Reshaping a minibinder against a DUF2019 protein

The starting design is a small helical binder that lays its first helix across a helical face of the target, a DUF2019 domain-containing protein from Butyricimonas virosa. All structures here are computed, and every effect comes from a prediction model's rating of the interface, not from measurement.

Target sequence: MRKIKNVEDALILFESNVDIIHECSKSGNYRKGNRAYDHVETIVKYLLENNAIESLKTFYESSDLYLRLSAAVYLAPLDSENCYKIIKEIMDADEGWASFDAKYTLKEWSKLSDPKVYDRILAK

Starting binder: MPYIAKILQRMYFILKLLGLSKEDIRERMIDLFEDASKDPMYQNNPDKRPKSREEFEKWLDKQ

Backbone model:
Amino acid sequence: MRKIKNVEDALILFESNVDIIHECSKSGNYRKGNRAYDHVETIVKYLLENNAIESLKTFYESSDLYLRLSAAVYLAPLDSENCYKIIKEIMDADEGWASFDAKYTLKEWSKLSDPKVYDRILAK
Amino acid sequence: MPYIAKILQRMYFILKLLGLSKEDIRERMIDLFEDASKDPMYQNNPDKRPKSREEFEKWLDKQ
Repeated sequence: MRKIKNVEDALILFESNVDIIHECSKSGNYRKGNRAYDHVETIVKYLLENNAIESLKTFYESSDLYLRLSAAVYLAPLDSENCYKIIKEIMDADEGWASFDAKYTLKEWSKLSDPKVYDRILAK
Repeated sequence: MPYIAKILQRMYFILKLLGLSKEDIRERMIDLFEDASKDPMYQNNPDKRPKSREEFEKWLDKQ
């Protein structure tokens, strides 16, 4: 992944890598998917380091359910009530991979919404 | 291609994000595999399922 230039660039890269994750979940190209997940963690670390994690809220209203899901996962430690509602809506829509992922994401909700998640991302 | 990478890949990265050891991730992923194998989304895609728990466990060991 190329060097992140600023917050706006980070958001473009976040969306691009989430699209890759989504396509890899459909095609089964898990190695490419793994790399995209690693890139997303790097992007989230950048946003945290620059006090800009809340910029991911721009994806809350995305028509792309997978992008909404991914943003809600990384905002969960900060905005737990809204993120829970978003992920539950995606699960209840019962539409493909995003709904399947949302269902299993909620199984770890108490841990995902823990502020310590950000400490782990930053320590990487 | 292992079907679990497709179906439970997010969960694998979530458990890594949560700081679990490799052994704890393995145990948790096996439990998730057993539950996910009953999900209609999984059942409706039979060509993409791991053939057995053993194949799934082998995939986990390579991660």

The binder's first helix runs from the target's Tyr30 and Trp97, past Tyr37, to Leu112 and Ile121. Its second helix and the stretch beyond cover the target's Phe100 and Tyr104. Each candidate mutates the binder and is compared with the reference, the best design so far.

1. What happens with isoleucine in place of Leu18 and tryptophan in place of Arg28? The result is a predicted loss. Leu18, on the first helix, rests against the target's Glu108, Lys111 and Leu112, while Arg28, on the second, forms a salt bridge with that same Glu108. The candidate has no reliable pose, so the loss cannot be traced to either mutation.

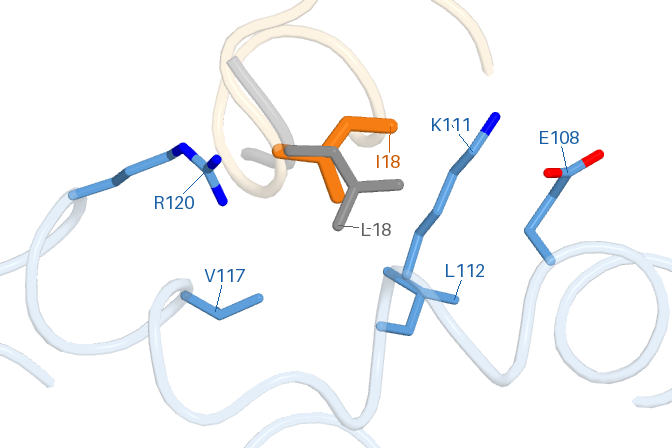
Isoleucine in place of Leu18 near target Glu108, Lys111 and Leu112, with the old side chain gray, the new one orange and target residues blue. The close-ups each come from a single predicted structure, whose polar contacts are dashed; some don't hold up in repeat predictions, and the text doesn't count them.

2. How about leucine in place of Phe13 and glutamine in place of Leu18? This pair is expected to hurt. Phe13 lies against the target's Asn34 and Tyr37, and the mutations remove its ring while making position 18 polar. Either could weaken the packing, but the model cannot place this binder with confidence.

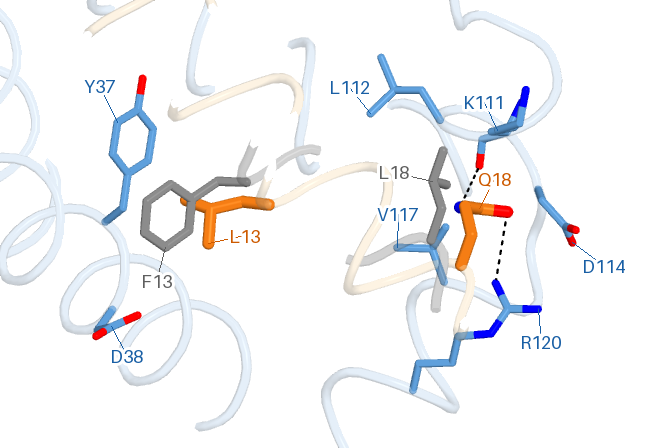
Leucine at 13 and glutamine at 18, with target Tyr37, Lys111 and Leu112.

3. What do lysine in place of Arg10 and alanine in place of Leu18 do? They are predicted to be tolerated. In the first helix, lysine keeps arginine's salt bridge to the target's Asp101 but drops its hydrogen bond to Ser70. Alanine still touches target Lys111 and keeps a backbone hydrogen bond to Arg120. The binder's Leu17 picks up target Tyr74 and Leu112, perhaps compensating for the smaller neighbor.

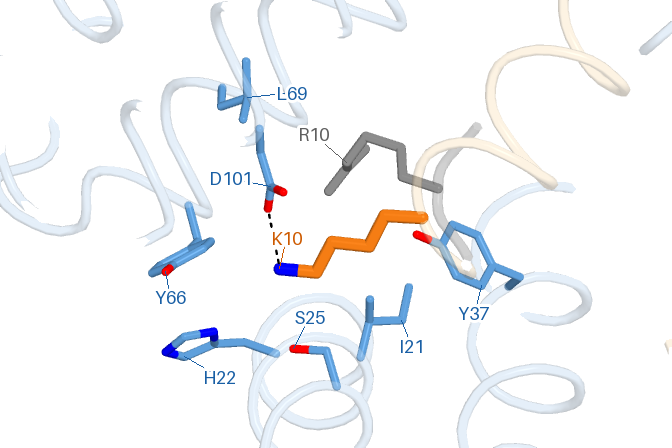
Lysine in place of Arg10, with target Ile21, Tyr37 and Asp101.

4. What follows from tryptophan in place of Arg10 and glutamate in place of Lys16? The candidate comes out level in the prediction. The pose shifts, and tryptophan settles against the target's Tyr37 and Val73, possibly making up in nonpolar contact for the lost salt bridge. Lys16 only grazes the target, and glutamate finds no lasting partner.

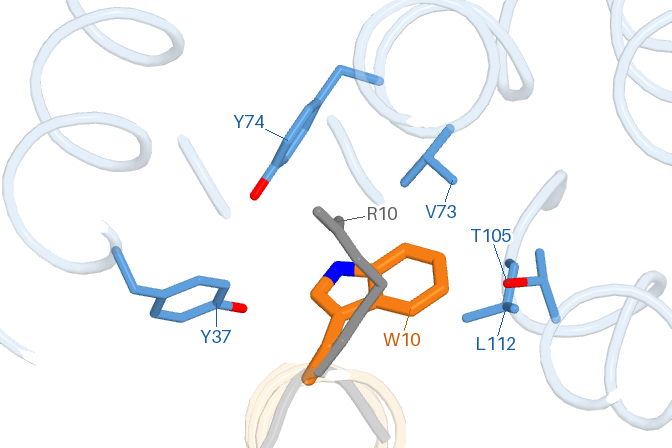
Tryptophan in place of Arg10 near target Tyr37 and Val73, with the old binder laid onto the new pose.

5. How does the binder fare with isoleucine in place of Met1 and tryptophan in place of Arg28? It is inferior by the score, and its placement is uncertain. Met1, at the binder's tip, hardly reaches the target's Tyr30. Both candidates with tryptophan at 28 lose a dependable pose, which casts suspicion on that bulky ring, though neither tests it alone.

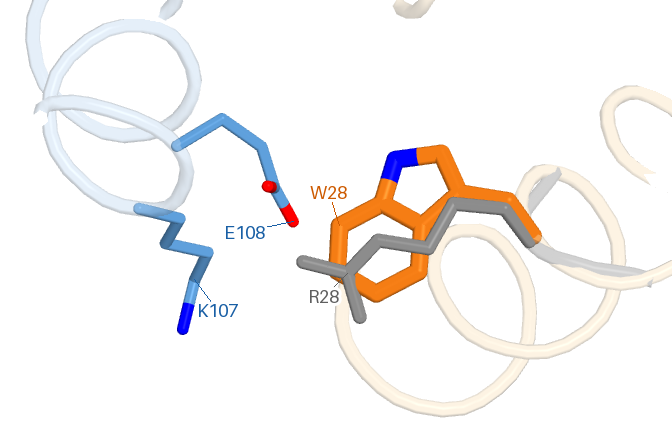
Tryptophan in place of Arg28, with target Lys107 and Glu108.

6. What about glutamine in place of Arg28? The prediction hardly moves. Glutamine merely brushes the target's Glu108 and Lys111, so the salt bridge looks dispensable. If tryptophan causes trouble here, its shape or nonpolar surface is a likelier reason than the missing charge.

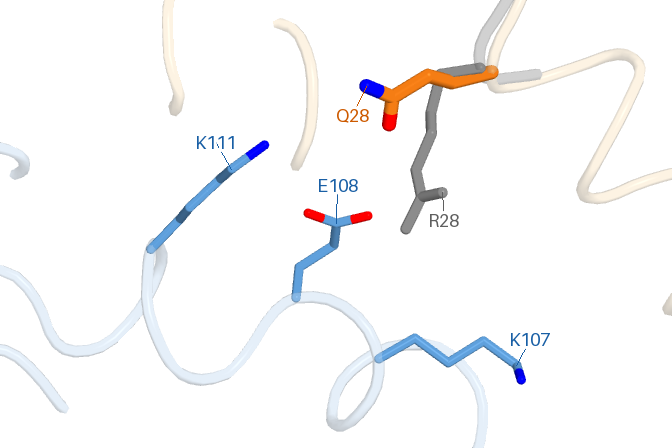
Glutamine in place of Arg28, with target Lys107, Glu108 and Lys111.

7. Where do tryptophan in place of Phe13 and tryptophan in place of Asp39 leave the design? It stays about even by the score. Trp13 maintains aromatic contact with the target's Tyr37 while letting go of Asn34. In the loop after the second helix, Trp39 still meets target Phe100 but cannot form aspartate's salt bridge to Lys103. Both sites appear to have room for a large ring.

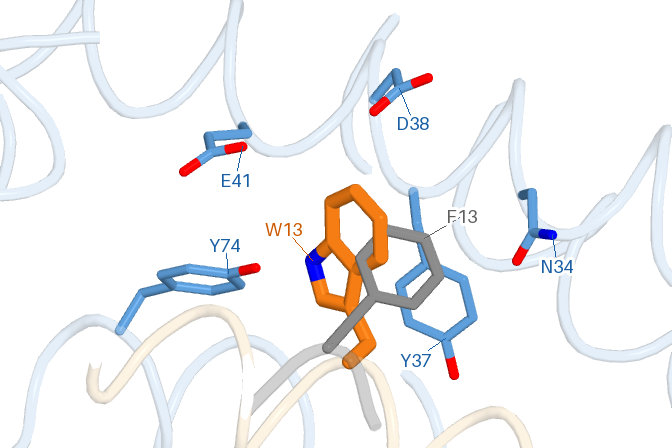
Tryptophan in place of Phe13, with target Asn34, Tyr37 and Glu41.

8. What is the effect of phenylalanine in place of Met11? It is predicted to be neutral. Both side chains lean from the first helix onto the target's Tyr104, so the ring seems to offer little that the flexible methionine does not.

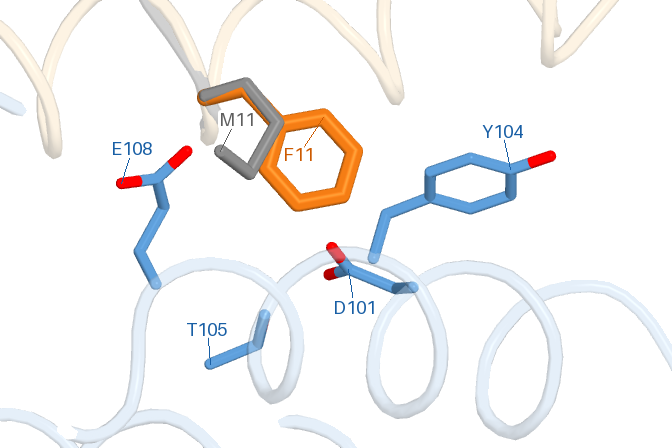
Phenylalanine in place of Met11, with target Asp101, Tyr104 and Glu108.

9. How does lysine in place of Arg10 do by itself? No real change is expected. Lysine touches the target's Leu69 and Asp101, but this time has neither the salt bridge nor the hydrogen bond to Ser70. Arginine's polar network therefore seems optional in this pose.

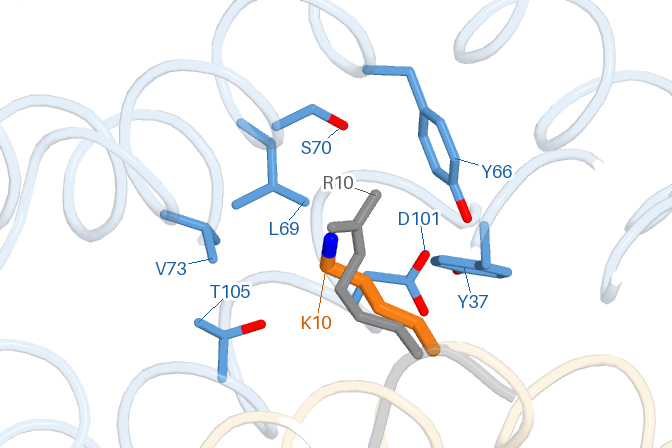
Lysine in place of Arg10, with target Leu69, Ser70 and Asp101.

10. What comes of arginine in place of Tyr3 and valine in place of Ile7? This is a predicted gain, and the candidate becomes the reference. Tyr3, in the opening loop, has no stable partner, whereas arginine reaches the target's Gly28. The smaller valine preserves isoleucine's contacts with target Trp97 and Phe100. The added reach may matter, but the two mutations share the credit.

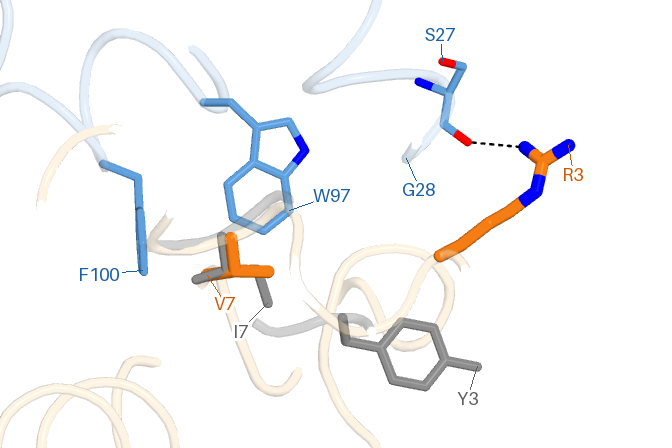
Arginine at 3 and valine at 7, with target Gly28, Trp97 and Phe100.

11. What about methionine in place of Arg3 and arginine in place of Leu15? The pair is predicted to be tolerated, and the reference stands. Position 3 leaves the target's Gly28, and position 15 leaves Glu108 despite its new, complementary charge. As the pose shifts, the binder's Ala5 meets target Gly28 and Tyr30, which may offset those losses.

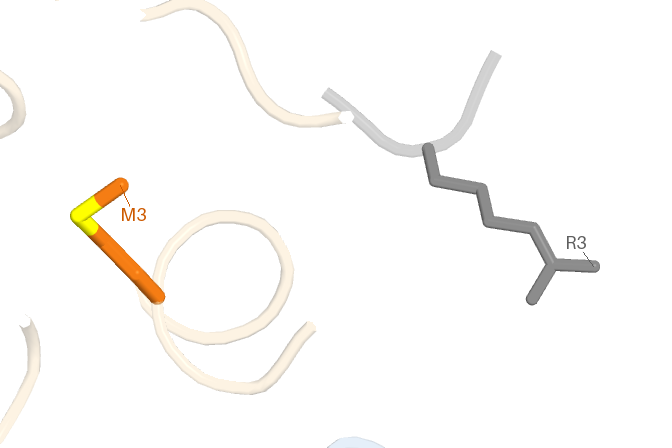
Methionine in place of Arg3, with the old binder laid onto the new pose and no target residue near enough to draw.

12. How do alanine in place of Arg3 and leucine in place of Met41 compare? They draw level with the reference in the prediction. Alanine only skims the target's Ser25 and Gly28, while leucine, on the third helix, covers Gly96, Trp97 and Phe100 as methionine does. A second replacement of Arg3 without a penalty suggests that arginine is not essential to the earlier gain.

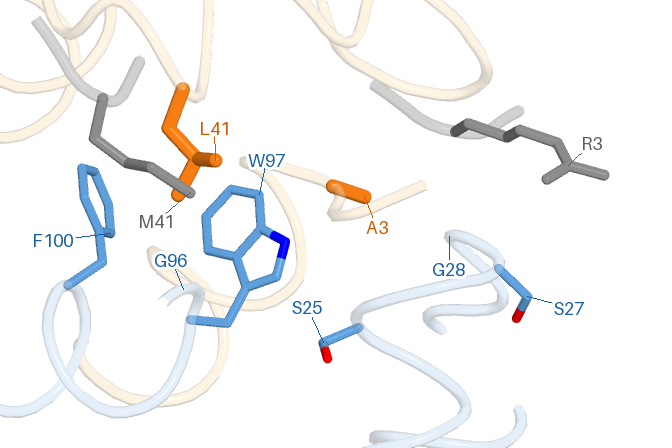
Alanine at 3 and leucine at 41, with target Gly28, Trp97 and Phe100.

13. What does leucine in place of Phe13 do alone? It brings a large predicted loss. The ring against the target's Asn34 and Tyr37 is gone, and no trustworthy pose remains. Since tryptophan was accepted here, the site probably wants a broad aromatic face, which a branched aliphatic chain cannot supply.

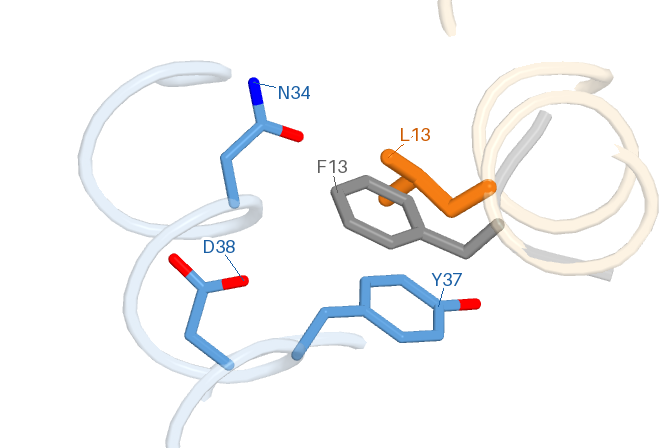
Leucine in place of Phe13, with target Asn34, Tyr37 and Asp38.

14. What happens with asparagine in place of Lys6 and glutamate in place of Asp35? The candidate is superior by the score, and both mutations carry forward. Early in the first helix, asparagine stays on the target's Gly28 but releases Ser25. On the second helix, the longer glutamate trades a hydrogen bond to target Tyr104 for packing against it and a salt bridge to Lys107. The binder's Asp39 takes over that hydrogen bond. This rearrangement may help, though neither mutation is tested separately.

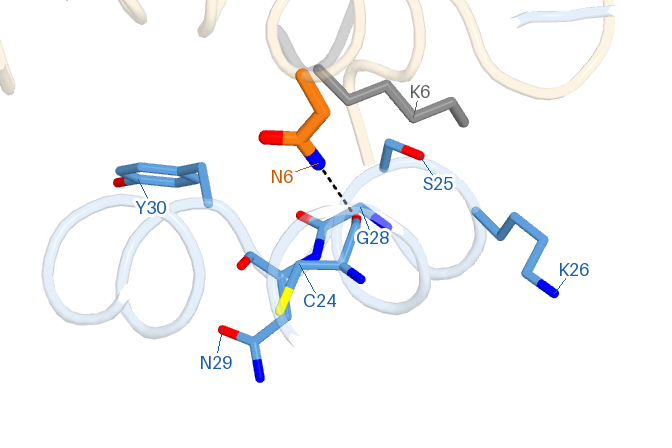
Asparagine in place of Lys6, with target Ser25, Gly28 and Tyr30.

15. What about asparagine in place of Asp47? It comes out far ahead in the prediction and becomes the reference. The loop aspartate has no consistent contact, but asparagine hydrogen-bonds to the backbone of the target's Lys26 and rests on Gly28. Its neutral amide can donate a hydrogen bond, as a carboxylate cannot, which may anchor the loop. The pose also shifts: binder Val7 leaves target Trp97 and Phe100, while binder Asn6 bonds to Tyr66 and Arg3 meets Tyr30. The benefit may thus extend well beyond the mutated site.

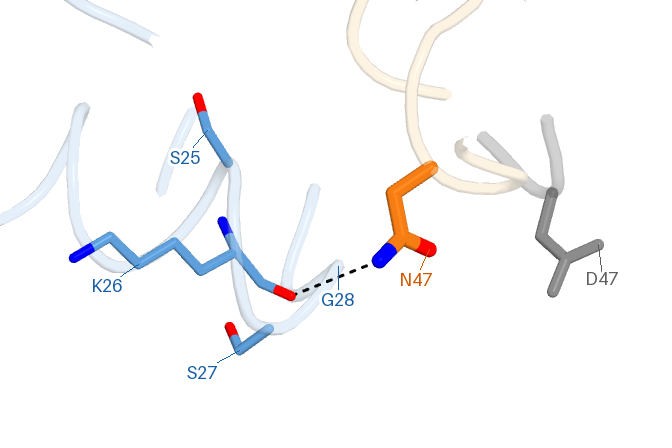
Asparagine in place of Asp47 near target Lys26 and Gly28, with the old binder laid onto the new pose.

16. What is the result of leucine in place of Phe13 and serine in place of Lys62? The pair is predicted to be severely damaging. Phe13 now sits against the target's Glu41, Lys45 and Tyr74, whereas leucine contacts Tyr37 instead. Position 62, on the fourth helix, stays clear of the target either way. Given leucine's earlier result alone, the missing ring is the likely cause.

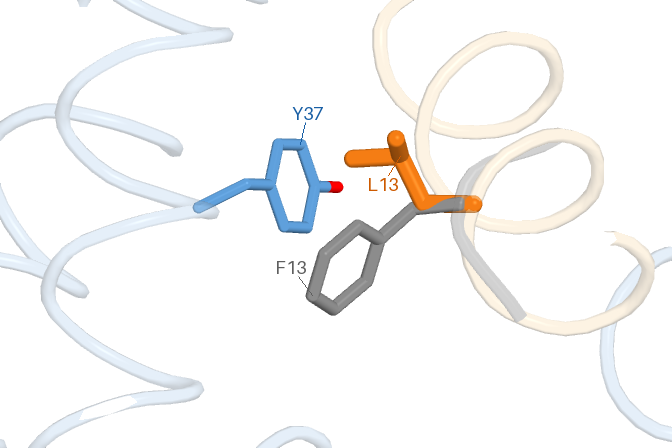
Leucine in place of Phe13 near target Tyr37, with the old binder laid onto the new pose.

17. How do phenylalanine in place of Leu15 and glutamate in place of Asp24 fare? They are expected to hurt badly. Leu15 touches the target's Lys111, but phenylalanine meets Glu108 in a shifted pose, and binder Arg3 loses target Tyr30. Neither acid at 24, on the second helix, engages the target. The rigid ring may dislodge the first helix, though the contacts cannot establish that.

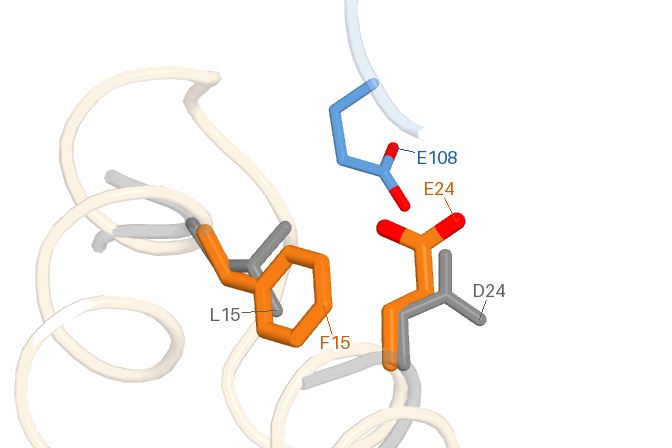
Phenylalanine at 15 and glutamate at 24, with target Glu108 and the old binder laid onto the new pose.

The best design overall is candidate 15, carrying Arg3, Asn6, Val7, Glu35 and Asn47. It is far superior to the start by the score, and its interface is predicted with confidence.

Final binder: MPRIANVLQRMYFILKLLGLSKEDIRERMIDLFEEASKDPMYQNNPNKRPKSREEFEKWLDKQ

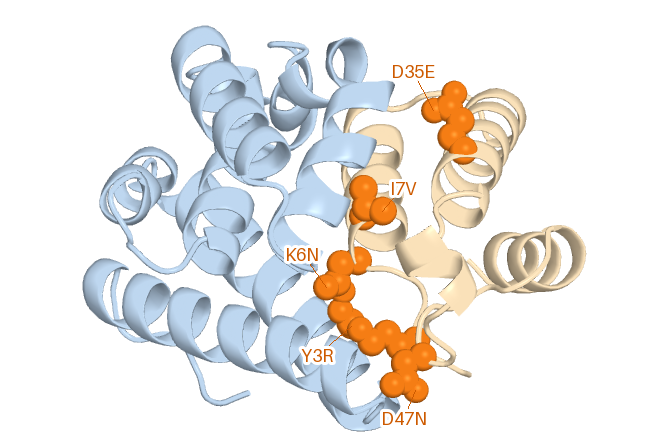
The final complex, with the target pale blue, the binder pale orange and side chains that differ from the start as orange spheres.

The predictions favor a first helix with an aromatic residue at 13, facing the target's Tyr74, and nonpolar residues at 14, 17 and 18 against the patch formed by target Leu112, Val117 and Ile121. Binder Arg10 reaches target Tyr37, Tyr66 and Ser70, although it proved replaceable in the starting pose. Binder Leu32, Ala36 and Met41 provide nonpolar cover for target Tyr104, Phe100 and Trp97, with Asp39 pairing with target Lys103. At binder position 47, the predictions strongly prefer a neutral amide that can bond to the target's backbone at Lys26.

The clearest thing to avoid is leucine at binder position 13. Tryptophan at 28 and phenylalanine at 15 are also suspect, though each appears only alongside another mutation. Individual salt bridges seem to matter less to the modelled interface than the ring at 13 and the anchored loop at 47.